# Side-chain replacements in a nanobody against a cytidyltransferase-like protein

The target is a cytidyltransferase-like domain-containing protein from a Candidatus Pacearchaeota archaeon.

Target sequence: MLNSGINEIVGFTNGCFDVLHVGHLKLFQFIKENCDILIVGIDSDRRVKELKGDNRPVNCEKDRALMLESLVSVDRVYIFDSEDALTTLVKNVNPDLMVVGADYKDKRVIGSEHAKKLIFFEKINGYSTTKIMESASGG

Starting nanobody, numbered sequentially along the chain: QVQLVESGGGLVQAGGSLRLSCAASGISITILRMAWYRQDPGKQRALVARIFPVGIKSYDDSVKGRFTISRDNAKNTVHLQMNSLKPEDTAVYYCNAFDPVRGLDYWGQGTQVTVSS

Predicted starting complex, target first:
């Protein structure tokens, strides 16, 4: 019936988001419940390999972007390949709400100086790309 | 069984203030997006202000700096502080709640605000 308000609220999050699981979906739903537009930044394939090793990513960056863009909660996906690129992305998005995992509570959150509000999201135990990969290899 | 009950409307002179209240029953507002809408005769309801569960607020440009929306989850209430009122703020004001789990809107019955010159 009525649309969201005249001043659109922009949400942002970033991560690898390789093999999607319920924890990712709950994160995106939480953010989307608090914004009009959810923009997601994902690490490039090269950056994922540098951070997580040669066995990652399972899904290349174009496939990861397509999977996220197919979710009802996610409106735009951008790929970044460095900390500087992520900072520039967050600056250009200028989000009202940035959400990152709670494991970053005591760490620098790249680009957060360009967000109006920063929230730490508690991950749901039992869901991770690593755990999914370990289960699939038990054969 | 969900009810939203507005109060605090009335007649006020231009430049004055009013505080609208919305008391919710039958549902907790903690996870709800709460909003105030206004309706002019013969027109559709228009968004005035809203507040998201995490406390982010947004306003129609015409009321920015003059109106403040707030929520009190413990009392299950939402408020609209209306300052520097103008005759063009005259309308029926409605409390609205959006339940993201059910995908449902709830509406109050409205409260009249009349601003005299």
């Amino acid at each position: 019936m009525l649309n969201s308000g005249i001043n659109e609220i922009v949400g942002f999050t970033n991560g690898c988001f390789d093999v999607l699981h319920v924890g990712h979906l709950k994160l995106f739903q939480f953010i989307k419940e608090n914004c009009d537009i959810l923009i997601v930044g994902i690490d490039s394939d090269r950056r994922v390999k540098e951070l997580k090793g040669d066995n990652r990513p399972v899904n290349c960056e174009k496939d990861r972007a397509l999977m996220l863009e197919s979710l009802v909660s996610v409106d735009r996906v951008y790929i970044f390949d460095s900390e500087d690129a992520l900072t520039t992305l967050v600056k250009n998005v200028n989000p009202d709400l940035m959400v990152v995992g709670a494991d970053y509570k005591d760490k620098r959150v790249i680009g957060s100086e360009h967000a109006k509000k920063l929230i730490f999201f508690e991950k749901i135990n039992g869901y991770s790309t690593t755990k999914i990969m370990e289960s699939a290899s038990g054969g | 069984q969900v009810q939203l009950v507005e109060s605090g409307g009335g007649l006020v002179q231009a430049g004055g203030s009013l505080r609208l209240s919305c008391a919710a029953s039958g549902i907790s507002i903690t996870i709800l997006r709460m909003a105030w809408y206004r309706q002019d005769p013969g027109k559709q309801r228009a968004l005035v202000a809203r507040i998201f569960p995490v406390g982010i607020k947004s306003y129609d440009d015409s009321v920015k700096g003059r109106f403040t929306i707030s929520r009190d989850n413990a009392k299950n209430t939402v408020h609209l502080q209306m300052n520097s009122l103008k005759p063009e703020d005259t309308a029926v004001y409605y409390c609205n709640a959006f339940d993201p789990v059910r995908g449902l809107d709830y509406w109050g019955q409205g409260t009249q605000v009349t601003v005299s010159s």

All structures and binding effects here are computational predictions, with no experimental measurement behind them.

## Step 1: arginine in place of Phe52, asparagine in place of Ser58

Prediction: arginine in place of Phe52 and asparagine in place of Ser58, both in the binder's CDR2, greatly weaken binding. Originally both residues touch target Ile9, and Phe52 also meets target Asn34. The variant cannot be placed reliably, though a charged group plausibly suits isoleucine less well than an aromatic ring does. The starting design remains the incumbent, the best so far.

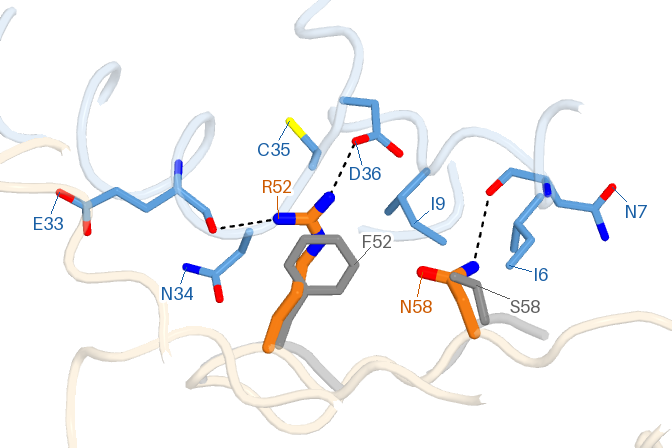
Arginine in place of Phe52 and asparagine in place of Ser58 near target Ile9 and Asn34, with old side chains gray, new ones orange and target residues blue. Only one of the repeated predictions is pictured each time, with dashes for its possible hydrogen bonds; the text goes by what most predictions agree on, which may be fewer bonds.

## Step 2: phenylalanine in place of Leu32, arginine in place of Gly103

Should the binder adopt phenylalanine in place of Leu32 (CDR1) and arginine in place of Gly103 (CDR3), the target is predicted to be held more tightly. Neither position touches the target consistently, before or after, although framework Ala46 gains contact with target Leu2. The contacts leave the gain largely unexplained. Both replacements enter the incumbent.

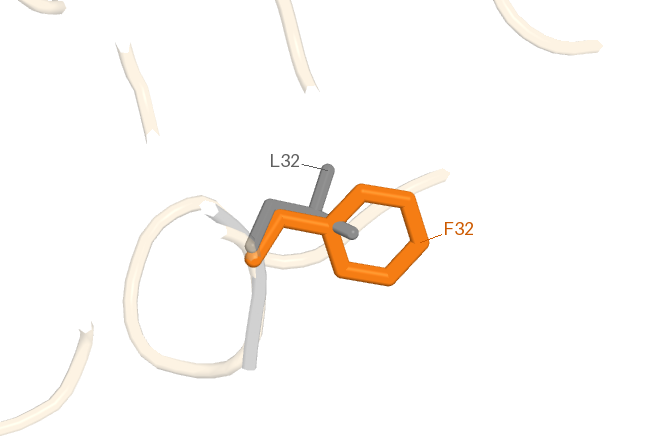
Phenylalanine in place of binder Leu32, with no target residue near enough to draw.

## Step 3: tyrosine in place of Arg50, glutamate in place of Ser58

In silico, with tyrosine in place of Arg50 and glutamate in place of Ser58 in CDR2, affinity falls far below the incumbent's. Arg50 forms a salt bridge with target Asp36, which neutral tyrosine cannot preserve. Tyr50 instead lies against target Ile6 and Ile9 and hydrogen-bonds to the backbone of target Asn7, while Glu58 trades Ile9 for Ile6. The binder also repositions, bringing its Arg103 near the similarly charged target Lys32. The lost bridge is one likely cost, and the pair is discarded.

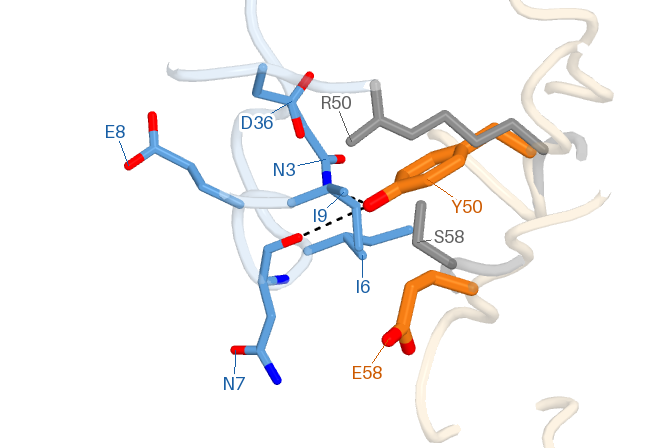
Tyrosine in place of Arg50 and glutamate in place of Ser58, with target Ile6, Asn7, Ile9 and Asp36.

## Step 4: proline in place of Val54, glutamate in place of Tyr59

Introduce proline in place of Val54 and glutamate in place of Tyr59 in CDR2, and the result is a steep decline in predicted binding. Val54 nestles among target Phe30, Asn34, Lys117 and Ile119, its backbone hydrogen-bonded to Asn34. Proline, which lacks an amide hydrogen, loses that bond and the Phe30 contact, though its backbone bonds to Lys117. Binder Pro53 also leaves target Asn34, and Ser58 leaves target Ile9. Position 59 only grazes the target either way, so proline is the likelier cause. The incumbent stands.

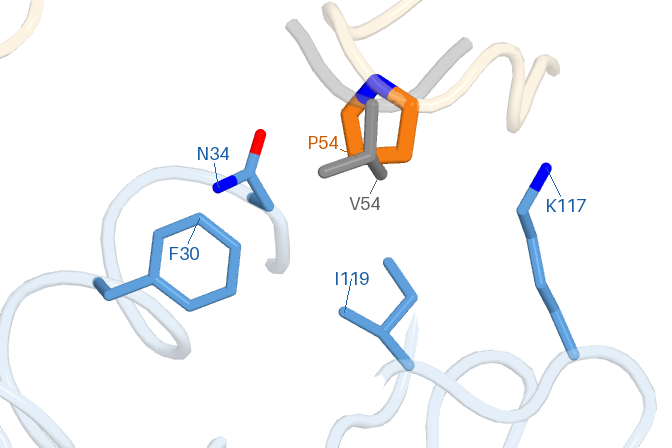
Proline in place of Val54, with target Phe30, Asn34, Lys117 and Ile119.

## Step 5: asparagine in place of Phe52, lysine in place of Tyr59

Asparagine in place of Phe52, with lysine in place of Tyr59, is expected to lower affinity sharply. The incumbent's Phe52 rests against target Ile9, Asn34 and Cys35, whereas Tyr59 merely brushes target Ile6 and Asn7. No dependable arrangement emerges for the variant. A small polar amide probably cannot cover the surface the ring does, and neither replacement is kept.

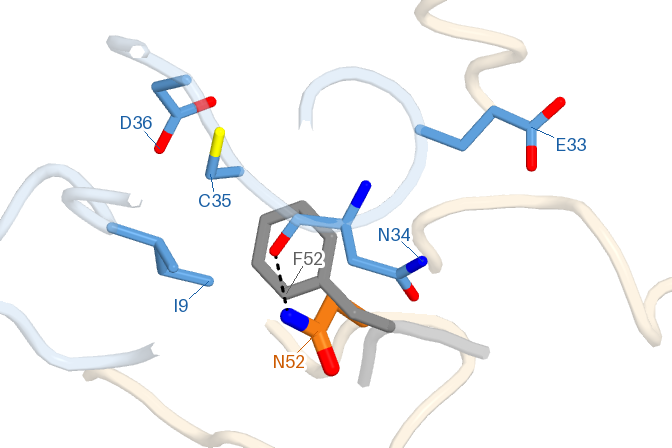
Asparagine in place of Phe52, with target Ile9, Asn34 and Cys35.

## Step 6: isoleucine in place of Lys57, lysine in place of Pro100

Prediction: isoleucine in place of Lys57 (CDR2) and lysine in place of Pro100 (CDR3) strengthen binding. Lys57 only skims target Ile9, and isoleucine makes no lasting contact. Pro100 leans on target Glu33, whereas Lys100 hydrogen-bonds to that residue through the backbone and lies alongside target Lys32, despite their shared charge. Binder Arg50 and Ser58 now meet target Ile6, Ser58 leaves Ile9, and binder Asp99 approaches the likewise acidic Glu33.

Removing proline frees a backbone amide, which may explain the gain, but neither replacement is tested alone. Both join the incumbent.

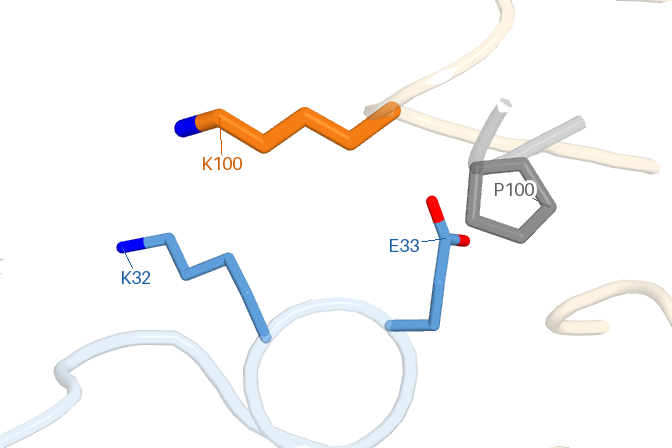
Lysine in place of Pro100 by target Lys32 and Glu33, with the old binder laid onto the new pose.

## Step 7: aspartate in place of Ser58

Should aspartate be adopted in place of binder Ser58, the modelled hold on the target becomes much weaker. Serine touches target Ile6, and aspartate touches both Ile6 and Ile9. Binder Asp60 also reaches Ile6, while Arg50 loses it and Val54 loses target Lys117. A carboxylate is costly to strip of water against hydrocarbon side chains, which may explain this result and part of the decline with glutamate in step 3. Serine stays.

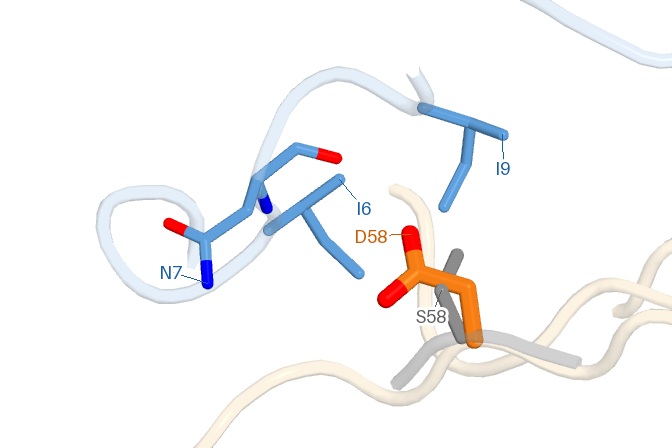
Aspartate in place of Ser58, with target Ile6, Asn7 and Ile9.

## Step 8: isoleucine in place of Phe52, threonine in place of Asp99

In silico, isoleucine in place of Phe52 and threonine in place of Asp99 (CDR3) leave affinity far below the incumbent's. Ile52 keeps target Ile9 and Asn34 but misses Cys35. Thr99 exchanges a like-charge approach to target Glu33 for a hydrogen bond, and binder Arg33 bonds to the target backbone at Lys32, Glu33 and Cys35. However, binder Arg50 loses target Ile6 and its bond to the Asn7 backbone, and binder Ile56 leaves Ile9. Disturbed CDR2 packing seems to outweigh the new bonds, and the pair is dropped.

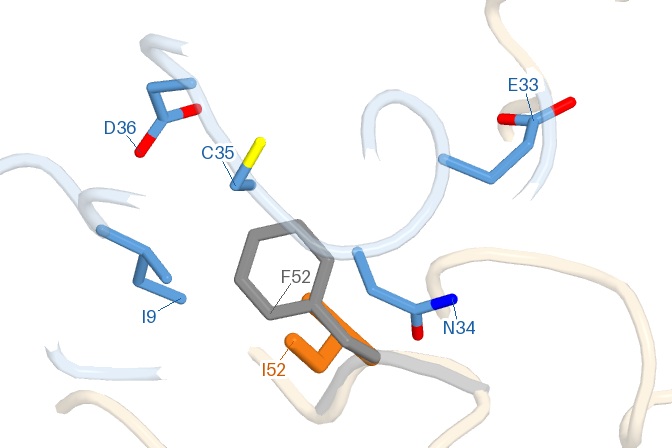
Isoleucine in place of Phe52, with target Ile9, Asn34 and Cys35.

## Step 9: isoleucine in place of Phe52, aspartate in place of Ser58

Combine isoleucine in place of Phe52 with aspartate in place of Ser58, and predicted binding drops heavily. The incumbent's residues cover target Ile6, Ile9, Asn34 and Cys35, but the variant's placement is uncertain. Asp58 is already damaging alone, so little can be inferred about Ile52. The incumbent is unchanged.

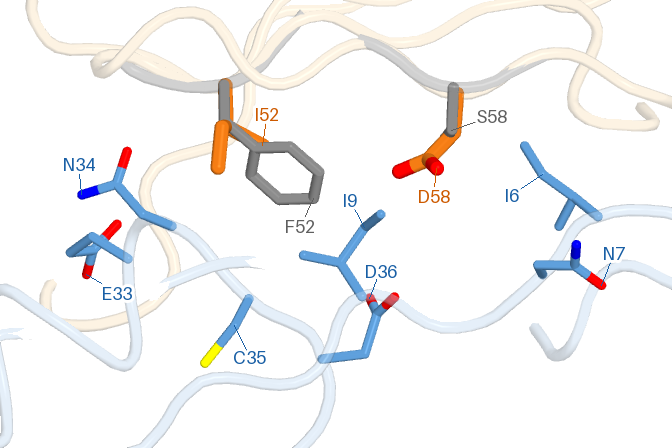
Isoleucine in place of Phe52 and aspartate in place of Ser58 near target Ile6, Ile9 and Asn34, with the variant laid onto the earlier design's pose.

## Step 10: tyrosine in place of Phe52, tyrosine in place of Ile56

Tyrosine in place of both Phe52 and Ile56 in CDR2 is expected to lower affinity greatly. Ile56 sits against target Ile9, Leu97 and Lys117, sharing Ile9 with Phe52. The variant yields no trustworthy complex. An added hydroxyl at 52 or a bulky ring at 56 may crowd this largely nonpolar patch, and both are set aside.

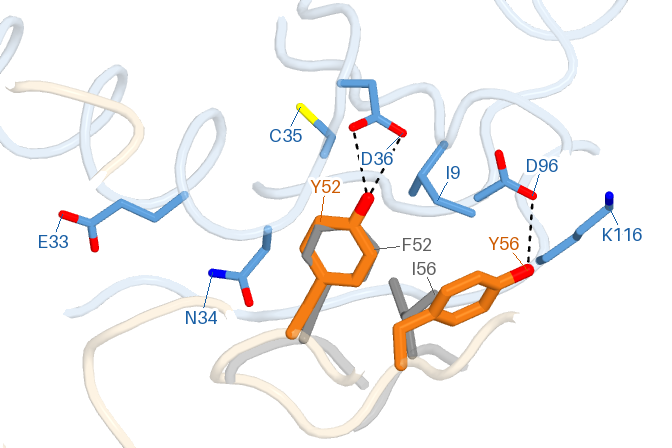
Tyrosine in place of Phe52 and of Ile56, with target Ile9, Asn34, Cys35 and Asp96.

## Step 11: histidine in place of Pro53, leucine in place of Val54

Prediction: histidine in place of Pro53 and leucine in place of Val54, in CDR2, greatly weaken binding. Pro53 rests on target Asn34, whereas His53 makes a backbone hydrogen bond to it. Leu54 retains target Phe30 and Asn34, reaches Leu97 and bonds through the backbone to Asn34 and Lys117. It loses target Ile119, however, and binder Ile56 parts from Lys117. The larger residues may seat the loop less well, and neither is retained.

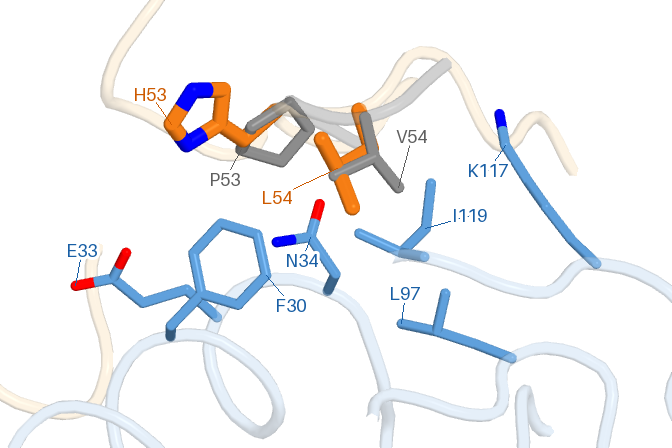
Histidine in place of Pro53 and leucine in place of Val54, with target Phe30, Asn34, Leu97, Lys117 and Ile119.

## Step 12: alanine in place of Pro53, lysine in place of Tyr59

Should the binder take alanine in place of Pro53 and lysine in place of Tyr59, the target is predicted to be held about as tightly. Ala53 swaps proline's packing against target Asn34 for a backbone hydrogen bond, and binder Val54 loses target Lys117. Lys59, like tyrosine, only glances off target Gly5 and Ile6. This tolerance points to Asn52 as the main cost in step 5. With no gain, the incumbent remains.

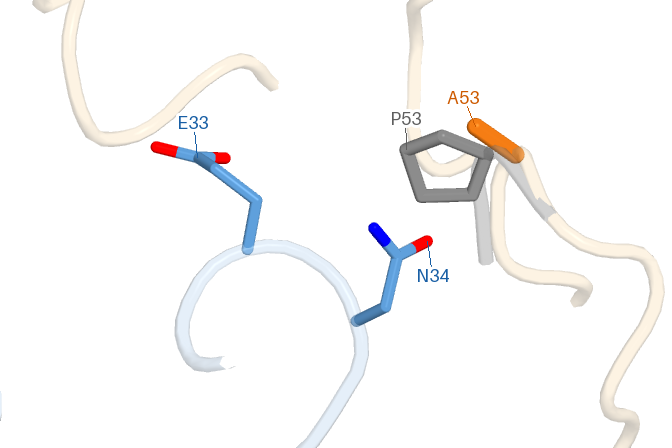
Alanine in place of Pro53, with target Glu33 and Asn34.

## Step 13: tyrosine in place of Arg50, proline in place of Val54

In silico, affinity with tyrosine in place of Arg50 and proline in place of Val54 lies far below the incumbent's. The variant has no well-defined position on the target. Steps 3 and 4 suggest that it forfeits both the salt bridge to target Asp36 and the backbone bond to target Asn34. It is not carried forward.

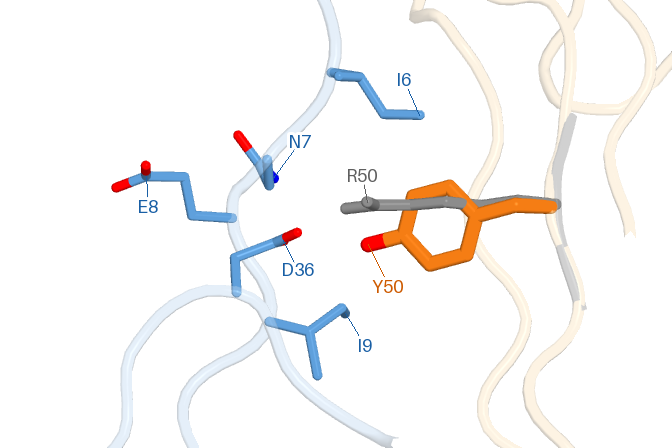
Tyrosine in place of Arg50 near target Asn7 and Asp36, with the variant laid onto the earlier design's pose.

## Step 14: alanine in place of Val54

Introduce alanine in place of binder Val54, and predicted binding declines. Alanine keeps the contact and backbone bond with target Asn34 and adds a backbone bond to Lys117, but its methyl group no longer reaches target Phe30 or Ile119. Binder Arg50 and Ser58 also lose target Ile6. This single replacement suggests that valine's nonpolar packing matters beyond the backbone bond, and valine stays.

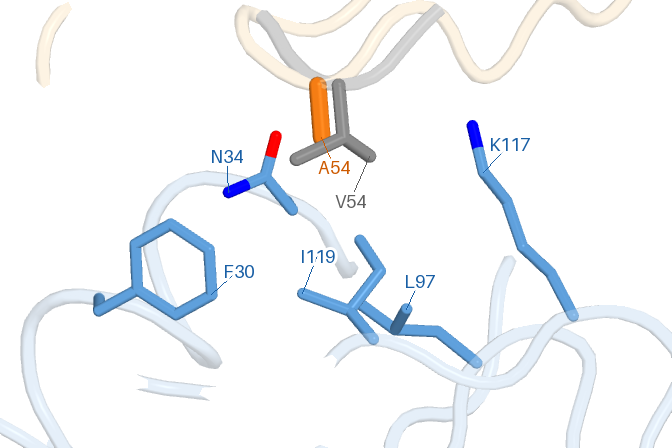
Alanine in place of Val54, with target Phe30, Asn34, Lys117 and Ile119.

## Step 15: histidine in place of Asp99

Histidine in place of Asp99 in the binder is expected to raise affinity. Aspartate holds a negative charge near target Glu33, whereas histidine hydrogen-bonds to that glutamate and rests against it. Relief of repulsion, with the new bond, apparently outweighs the contacts lost by binder Arg50 and Ser58 with target Ile6, and by binder Val101 with Glu33. Thr99 forms a similar bond in step 8, which casts further suspicion on Ile52 there. Histidine enters the incumbent.

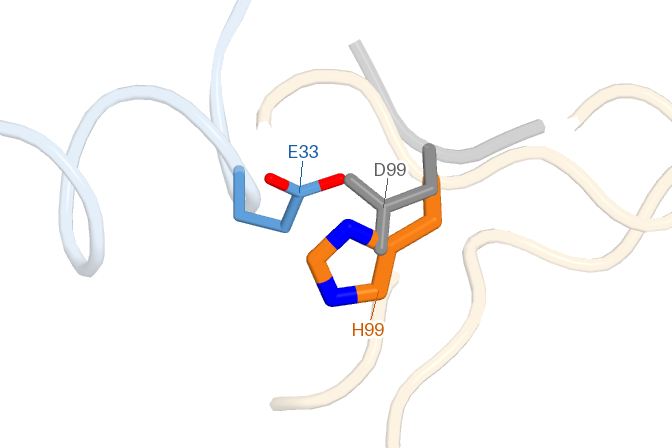
Histidine in place of Asp99, with target Glu33.

## The resulting design

The best design carries Phe32, Ile57, His99, Lys100 and Arg103. Its interface is modelled with confidence, and its predicted binding far exceeds that of the starting nanobody.

Final sequence: QVQLVESGGGLVQAGGSLRLSCAASGISITIFRMAWYRQDPGKQRALVARIFPVGIISYDDSVKGRFTISRDNAKNTVHLQMNSLKPEDTAVYYCNAFHKVRRLDYWGQGTQVTVSS

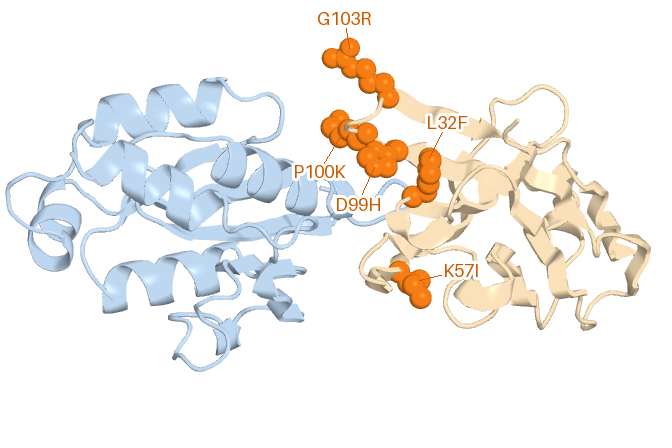
The final complex, with the target pale blue, the binder pale orange and side chains that differ from the start as orange spheres.

## What the target wants from a binder

The predictions favor a CDR2 that keeps its original core. Binder Arg50 supplies a positive charge for target Asp36 and a hydrogen bond to the Asn7 backbone. Phe52 and Ile56 provide nonpolar cover for target Ile9, with Phe52 also meeting Asn34 and Ile56 reaching Leu97 and Lys117. Position 54 favors valine, compact and branched, against target Phe30 and Ile119, with its backbone bonded to Asn34. Of these positions only 54 is varied alone, so the other preferences are less certain.

In CDR3, the predictions favor a hydrogen-bonding, non-acidic side chain at 99, best shown by histidine, facing target Glu33. Binder Lys100 and Val101 add backbone bonds to that glutamate while resting against target Lys32 and Gln29, respectively. Alanine at 53 and lysine at 59 appear tolerable together.

The changes to avoid are acidic residues at binder positions 58 and 99, alanine at 54 and, on the evidence of paired replacements, proline or leucine at 54 and the loss of Arg50 or Phe52.